Side chains at the interface of a minibinder and an HPt domain protein

An arginine stands out on the binding surface of this target, an HPt domain-containing protein from Alphaproteobacteria. Its long side chain offers a binder nonpolar contact, a hydrogen bond and a salt bridge, all beside a hydrophobic patch between helices. The structures and binding effects described here are computed rather than measured, and they may be mistaken.

Target sequence: MDDGGKSDVAYSEEDELADQFLDWTKEALVEMRQLVDALESTITRDMASIKELYDLSHNIKGLGASFDFELMTSIGASLCGYFKKLEGKEPVSKRALEAHVRAFEVVLSHKITGNGGDQGNALKLRLQAIIHEESAV

Starting binder, 71 residues: SSVFPDPSELAVELTIFLLERKGSLSPANYRYAGRRVEEIMSSGLTLEEAEEKARELMREVERLEREEAAQ

Co-folded model of the target and the binder:
């Protein structure tokens, strides 16, 4: 609260809420990483794992834009859209999960705010390309 | 041995590599590196050739990053 350097680098209520979002997201990504790393094959039909991955990514999607993390929200939307497209009728690709979790981890670890510019847009397109490749098999 | 099992995963990793450096590169160098990634991925190279070009680009970007940090 009483940080002596507050006049130069103000720690606002908005900054505190953003830090709480990042802390929550860090815990969520640890769980997502554990779920993906535990998969033993290139596909999964484990509905408990899929539901948890969906719930975590949906929460990231819903919260990210509120904290100037639009790219995080976009990655969340990509993964949620993938799960919705399958609707439990097809197995989920580990490769697609890994690419999204990796993308989440990078955005969090480097605190990439906003939409990431041209490379953020490229990331979204490349994640969709992986989803398309996995669906075409 | 190859770190990237296919071109789409290589493209993700190159894009991530640049995203990690968005704050440490000038906007001009960030755009330059992005164009180089697009050239590598659209050039019809084999995976092995694209990986070699990617490593060359990564080294170049890391050099640019160091030069900008020294300014």
């Amino acid at each position: 609260m009483d940080d002596g350097g507050k006049s130069d680098v103000a720690y606002s209520e908005e900054d505190e809420l953003a830090d709480q979002f990042l802390d929550w997201t860090k815990e969520a990504l640890v769980e997502m990483r554990q779920l993906v790393d535990a998969l033993e094959s290139t596909i999964t039909r484990d509905m408990a794992s899929i539901k948890e991955l969906y719930d975590l990514s949906h929460n990231i999607k819903g919260l990210g834009a509120s904290f100037d993390f639009e790219l995080m929200t976009s990655i969340g939307a990509s993964l949620c859209g993938y799960f919705k497209k399958l609707e439990g009728k097809e197995p989920v690709s580990k490769r697609a999960l890994e690419a999204h979790v990796r993308a989440f981890e990078v955005v969090l670890s480097h605190k990439i705010t906003g939409n990431g510019g041209d490379q953020g847009n490229a990331l979204k397109l490349r994640l969709q390309a992986i989803i398309h490749e996995e669906s075409a098999v | 041995s190859s770190v990237f099992p296919d071109p789409s995963e290589l493209a993700v990793e190159l894009t991530i590599f640049l995203l990690e450096r968005k704050g440490s590169l000038s906007p001009a160098n960030y755009r330059y590196a992005g164009r180089r990634v697009e050239e590598i991925m659209s050039s019809g190279l084999t995976l092995e050739e694209a990986e070699e070009k990617a490593r060359e680009l990564m080294r170049e970007v890391e050099r640019l990053e160091r030069e900008e940090a020294a300014q």

That arginine is the target's Arg126. The binder lays its first helix along the site, with Glu9 near the target's Arg95, Thr15 beside Arg126, and Ile16 and Leu19 on the hydrophobic patch. Each variant is made from the parent sequence, meaning the best design so far, and is compared with it.

Ala11Lys is expected to weaken binding. In the binder's first helix, Ala11 rests against the target's Arg126, and with lysine there the binder has no reliable placement. A long, positive side chain probably suits this spot poorly because it crowds and repels the arginine.

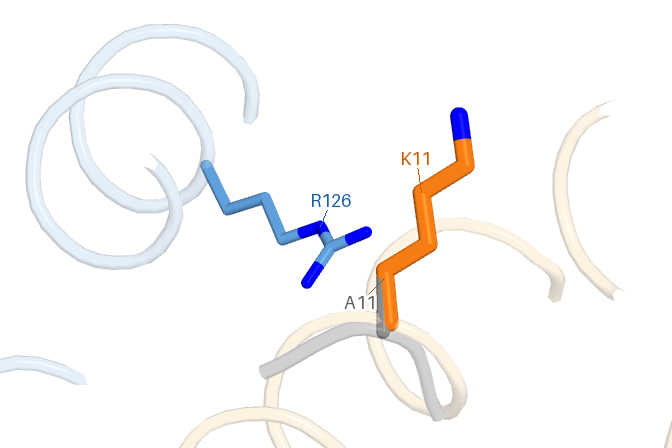
Ala11Lys beside the target's Arg126, with the old side chain in gray, the new one in orange and target residues in blue. These views use one predicted model apiece and draw its polar contacts as dashes; the discussion ignores those that don't recur across predictions.

When you put Leu19Ser into the binder, predicted affinity for the target falls. Leu19 nestles among the target's Leu71, Ile112, Gln119 and Leu123, whereas the serine variant yields no trustworthy complex. A small hydroxyl side chain presumably leaves this largely greasy hollow unfilled.

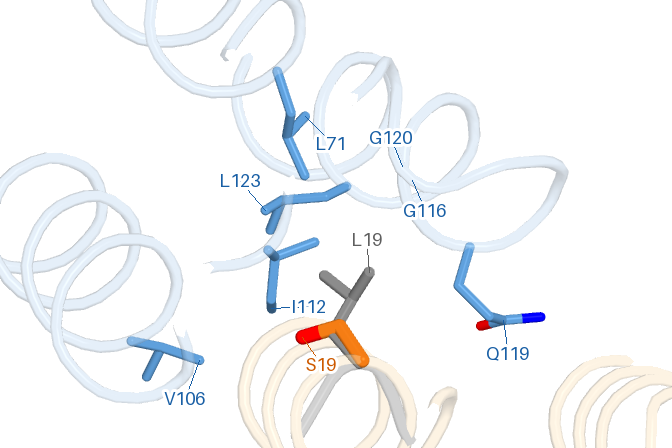
Leu19Ser overlaid on the parent's pose, among target residues including Leu71, Ile112, Gln119 and Leu123.

With Met41Val, predicted binding goes up sharply. Met41, in the binder's second helix, makes no lasting contact with the target, but valine lies against the target's Arg126. The compact, branched side chain may support the arginine's hydrocarbon stem, though that alone may not explain so large a gain. This variant becomes the parent sequence.

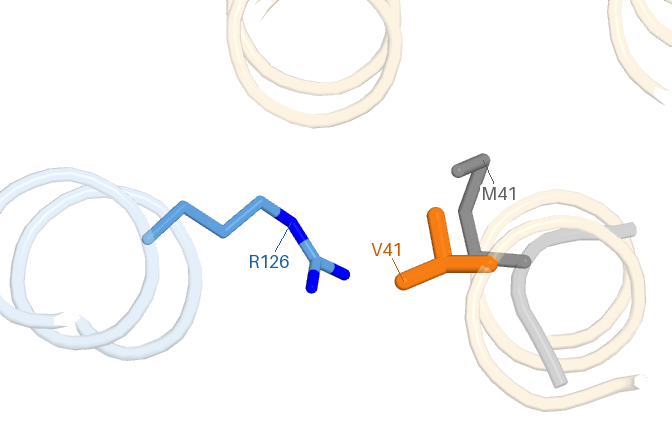
Met41Val beside the target's Arg126.

Glu9Asp and Thr15Asp together are expected to weaken binding greatly. In the parent sequence, Glu9 forms a salt bridge with the target's Arg95, while Thr15 touches the target's Gln119, Ala122 and Leu123 and hydrogen-bonds to Arg126. The variant cannot be placed with confidence. Burying a carboxylate at position 15 could be costly, but this pair alone cannot separate the two edits.

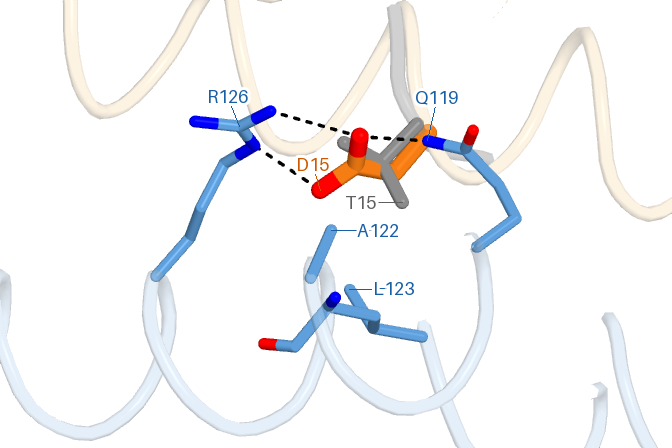
Thr15Asp with the target's Gln119, Ala122, Leu123 and Arg126.

Putting Ile16Leu into the binder raises its predicted affinity. Isoleucine meets the target's Arg102 and Val106; leucine keeps both and also reaches Ala103 and Leu123. Moving the branch one carbon farther from the backbone seems to fit the same hydrophobic bulk deeper between the target's helices. The edit joins Met41Val in the parent sequence.

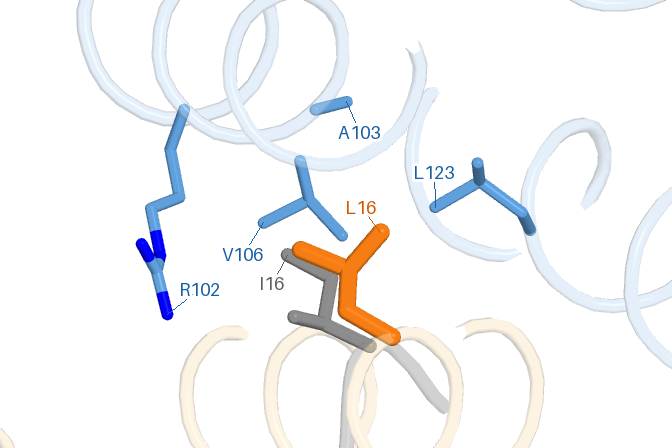
Ile16Leu with the target's Arg102, Ala103, Val106 and Leu123.

For Lys22His, predicted binding stays put. The binder's lysine only grazes Gly116 in a target loop, and histidine just brushes the target's Ile112. Neither engages much, and a new hydrogen bond from the binder's Ala11 backbone to the target's Arg126 brings no evident benefit. Lys22 stays.

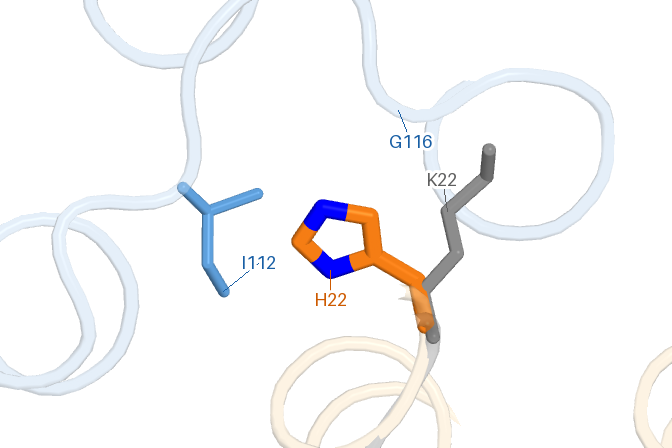
Lys22His near the target's Ile112 and Gly116.

Asp6Glu is expected to leave binding as it is. Asp6, in the loop before the binder's first helix, forms a salt bridge with the target's Arg95 but also sits near the target's negatively charged Glu133. Glutamate simply leans on Arg95. Losing an attraction and a repulsion together may come out even, and the edit is not kept.

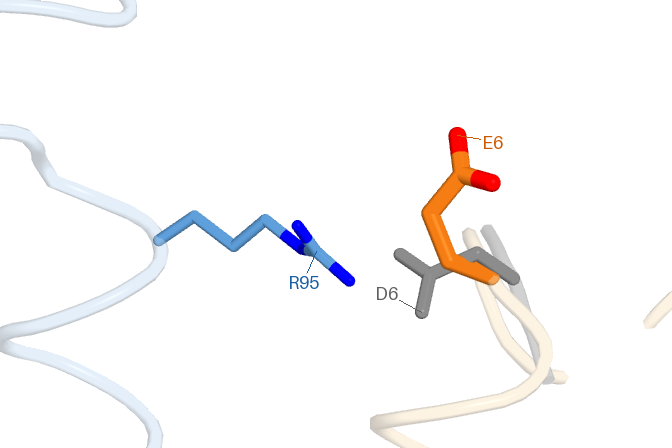
Asp6Glu beside the target's Arg95.

When you put Leu19Val into the binder, predicted affinity falls steeply. Leucine spans the target's Leu71, Ile112, Gly116, Gln119 and Leu123, and with valine no dependable bound arrangement emerges. Taken with the serine variant, this suggests that the hollow needs reach as well as hydrophobicity. Valine is also less comfortable in a helix.

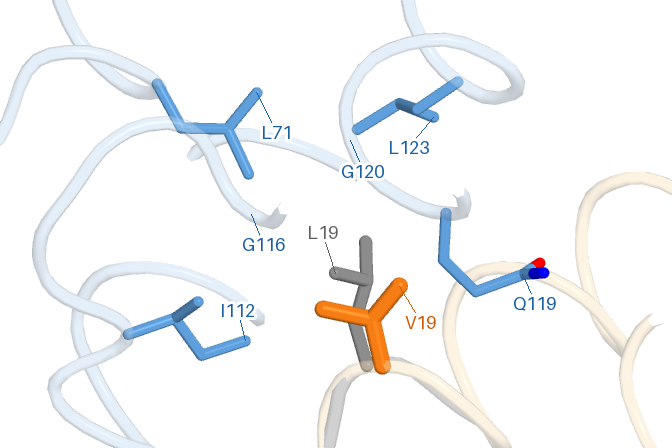
Leu19Val overlaid on the parent's pose, among target residues including Leu71, Ile112 and Leu123.

With Glu9Trp, predicted binding goes down. The binder gives up its salt bridge from this position to the target's Arg95, and the indole ring lies against the target's Glu98, Ala99 and Arg102 instead. That new surface apparently does not repay the move away from Arg95.

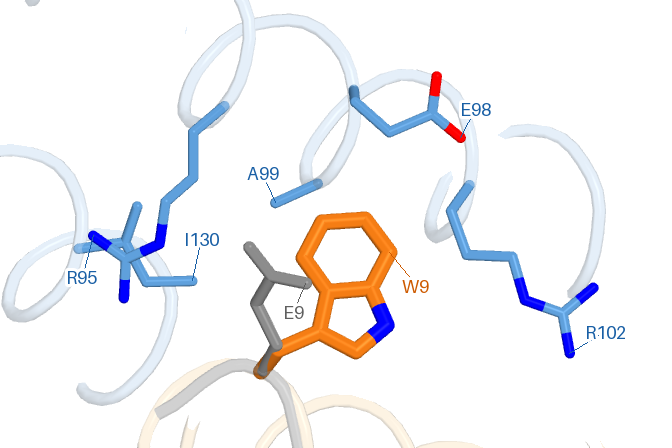
Glu9Trp with the target's Arg95, Glu98, Ala99, Arg102 and Ile130.

Asp6Ser and Glu20Ala together are expected to improve binding. Serine replaces the salt bridge to the target's Arg95 with a hydrogen bond and removes a negative charge near the target's Glu133. Alanine keeps position 20 against the target's His110 but lets go of Val106, and the binder's Glu9 gains contact with the target's Ile130. Relief of repulsion may help, although neither edit can be credited alone. Both enter the parent sequence.

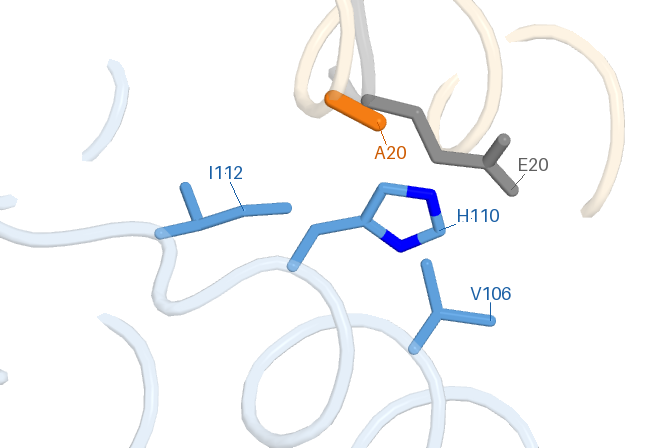
Glu20Ala with the target's Val106, His110 and Ile112.

When you put Glu9Asp into the binder by itself, predicted affinity holds. Aspartate keeps the salt bridge to the target's Arg95, but loses Ile130 and approaches the like charge of Glu133. New contacts, including a hydrogen bond from the binder's Ser6 to Glu133, may compensate. The edit is not kept, but it points to Thr15Asp as the likelier problem in the earlier pair, allowing for the different parent sequence.

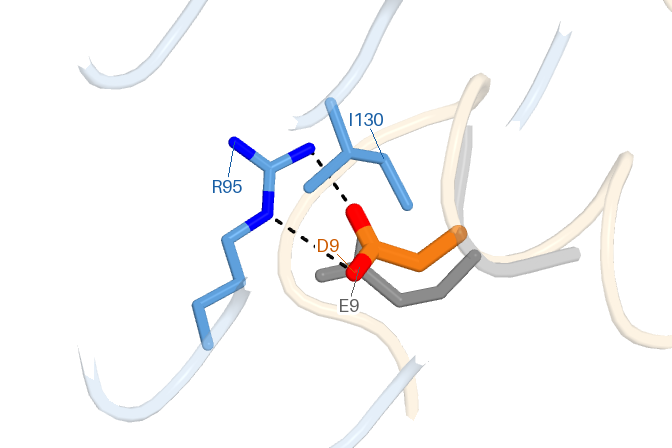
Glu9Asp with the target's Arg95 and Ile130.

For Thr15Tyr, computed binding stays about level. The ring lies along the target's Ala122, Leu123 and Arg126, while that arginine loses both the hydrogen bond from threonine and a salt bridge from the binder's Glu38. Broad aromatic contact plausibly offsets those losses. The parent sequence keeps threonine.

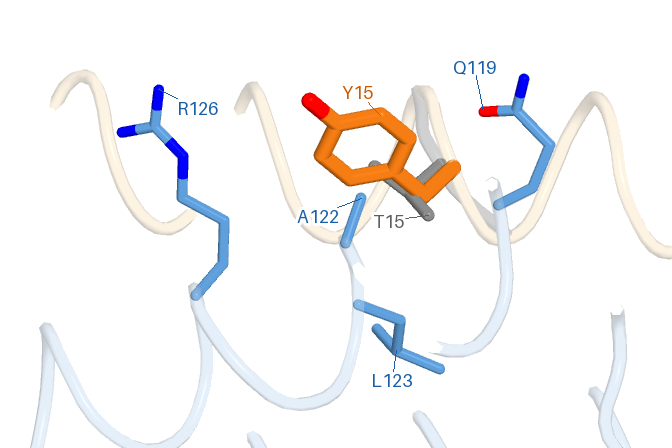
Thr15Tyr with the target's Gln119, Ala122, Leu123 and Arg126.

Glu9Tyr is expected to leave binding much the same. Tyrosine cannot form glutamate's salt bridge, but it stays against the target's Arg95 and Ile130 and hydrogen-bonds to Glu134. Unlike tryptophan, it keeps its hold on Arg95, which suggests that a negative charge is dispensable here. Glu9 remains.

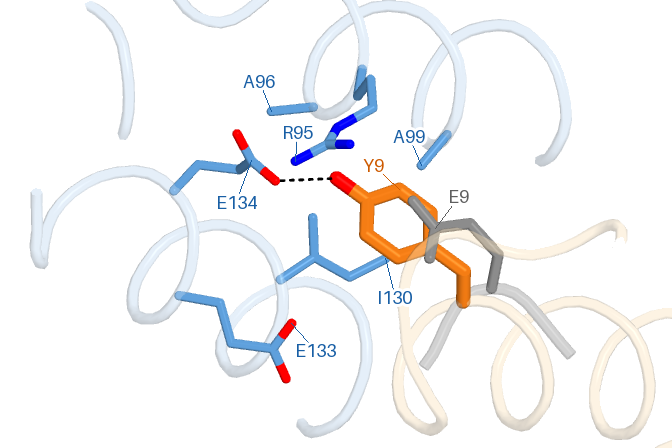
Glu9Tyr among target residues including Arg95, Ile130 and Glu134.

Putting Thr15Lys into the binder lowers predicted affinity drastically. Threonine sits against the target's Gln119, Ala122 and Leu123 and bonds to Arg126, whereas the lysine variant finds no convincing position. Since tyrosine fits, size alone is an unlikely cause. A partly buried positive charge beside the arginine is more plausible.

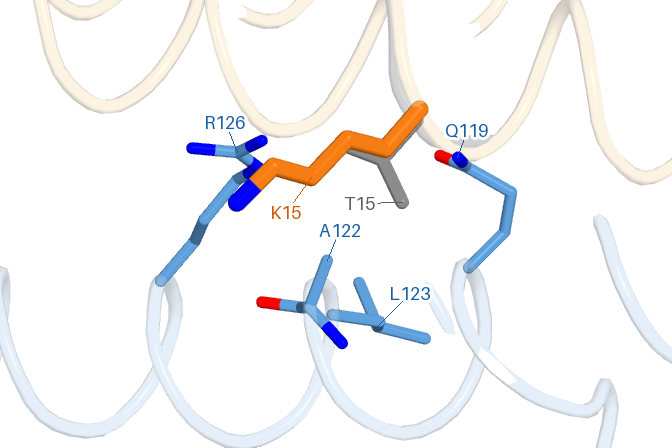
Thr15Lys overlaid on the parent's pose, with the target's Gln119, Ala122, Leu123 and Arg126.

With Leu16Ala, modelled binding goes down a long way. Leucine covers the target's Ala103, Val106 and Leu123, but alanine reaches only Val106, and the binder's Leu19 also loses the target's Leu71. Trimming one side chain appears to loosen the neighboring hydrophobic contacts too.

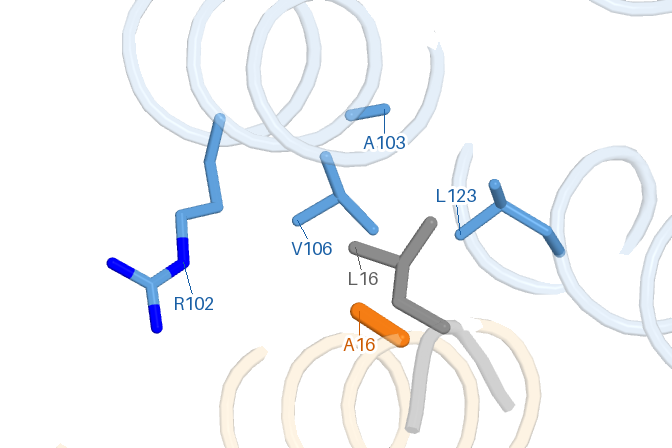
Leu16Ala with the target's Arg102, Ala103, Val106 and Leu123.

Glu13Asn and Leu16Gly together are expected to weaken binding severely. The salt bridge from position 13 to the target's Arg102 dwindles to a faint touch, and glycine, in place of the well-seated leucine, only skims the target's Val106 and Ile112. The binder's Glu9 also loses the target's Arg95 and Ile130. The alanine variant suggests that removing leucine could be enough, so the cost of Glu13Asn is unknown.

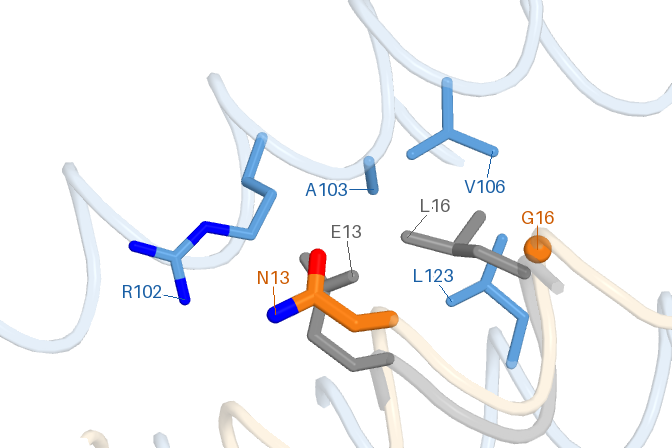
Leu16Gly and Glu13Asn with the target's Arg102, Ala103, Val106 and Leu123.

When you put Ala20Ser into the binder, predicted affinity holds steady. Both small side chains rest on the target's His110, and the added hydroxyl finds no new partner there. Alanine stays in the parent sequence.

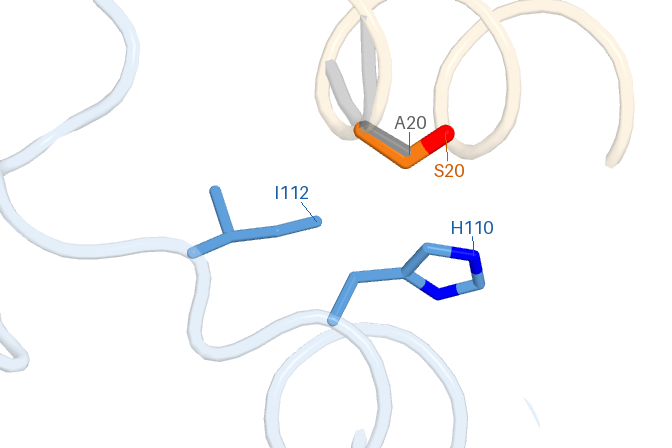
Ala20Ser near the target's His110 and Ile112.

For Glu9Gln, predicted binding drops sharply. Glutamate's contacts with the target's Arg95 and Ile130 vanish as the binder adopts a different pose, in which glutamine merely grazes the target's Gln119. Lost charge cannot be the whole reason, since neutral tyrosine is tolerated, and the contacts do not explain the shift.

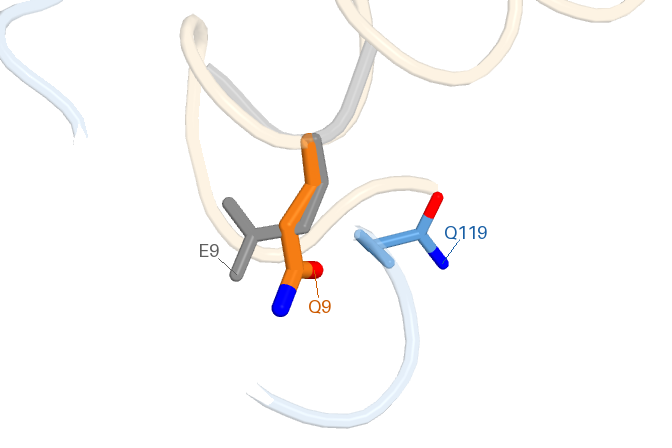
Glu9Gln near the target's Gln119, with the parent binder overlaid on the variant's pose.

The best design overall carries Asp6Ser, Ile16Leu, Glu20Ala and Met41Val. It is predicted to bind far better than the starting binder, and its interface is modelled with confidence.

Final binder: SSVFPSPSELAVELTLFLLARKGSLSPANYRYAGRRVEEIVSSGLTLEEAEEKARELMREVERLEREEAAQ

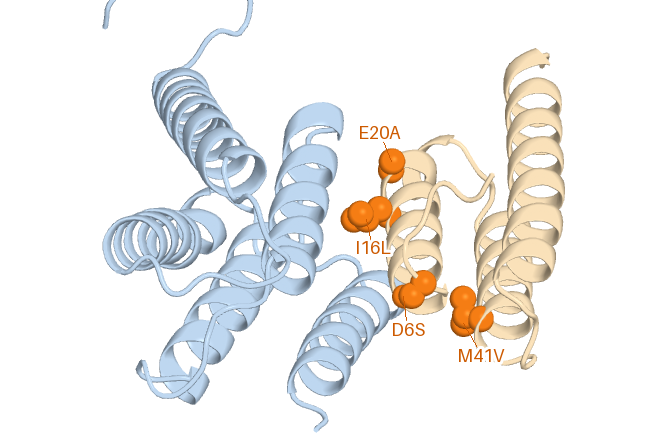
The whole final complex, with the target in pale blue, the binder in pale orange and side chains that differ from the start as orange spheres.

The predictions favor an interface carried by leucines at binder positions 16 and 19, filling the target's hydrophobic surface around Leu71, Ala103, Val106, Ile112 and Leu123. Near the target's Arg126, they favor alanine at binder position 11, uncharged threonine or tyrosine at 15, and valine at 41, although the valine's direct contact is not evident in the final complex.

Toward the edges, they favor serine at binder position 6 together with a small residue at 20. Glutamate, aspartate or tyrosine at 9 can engage the target's Arg95, and glutamate at 13 pairs with the target's Arg102. The choices to avoid are shorter side chains at 16 and 19, lysine at 11 or 15, probably aspartate at 15, and tryptophan or glutamine at 9.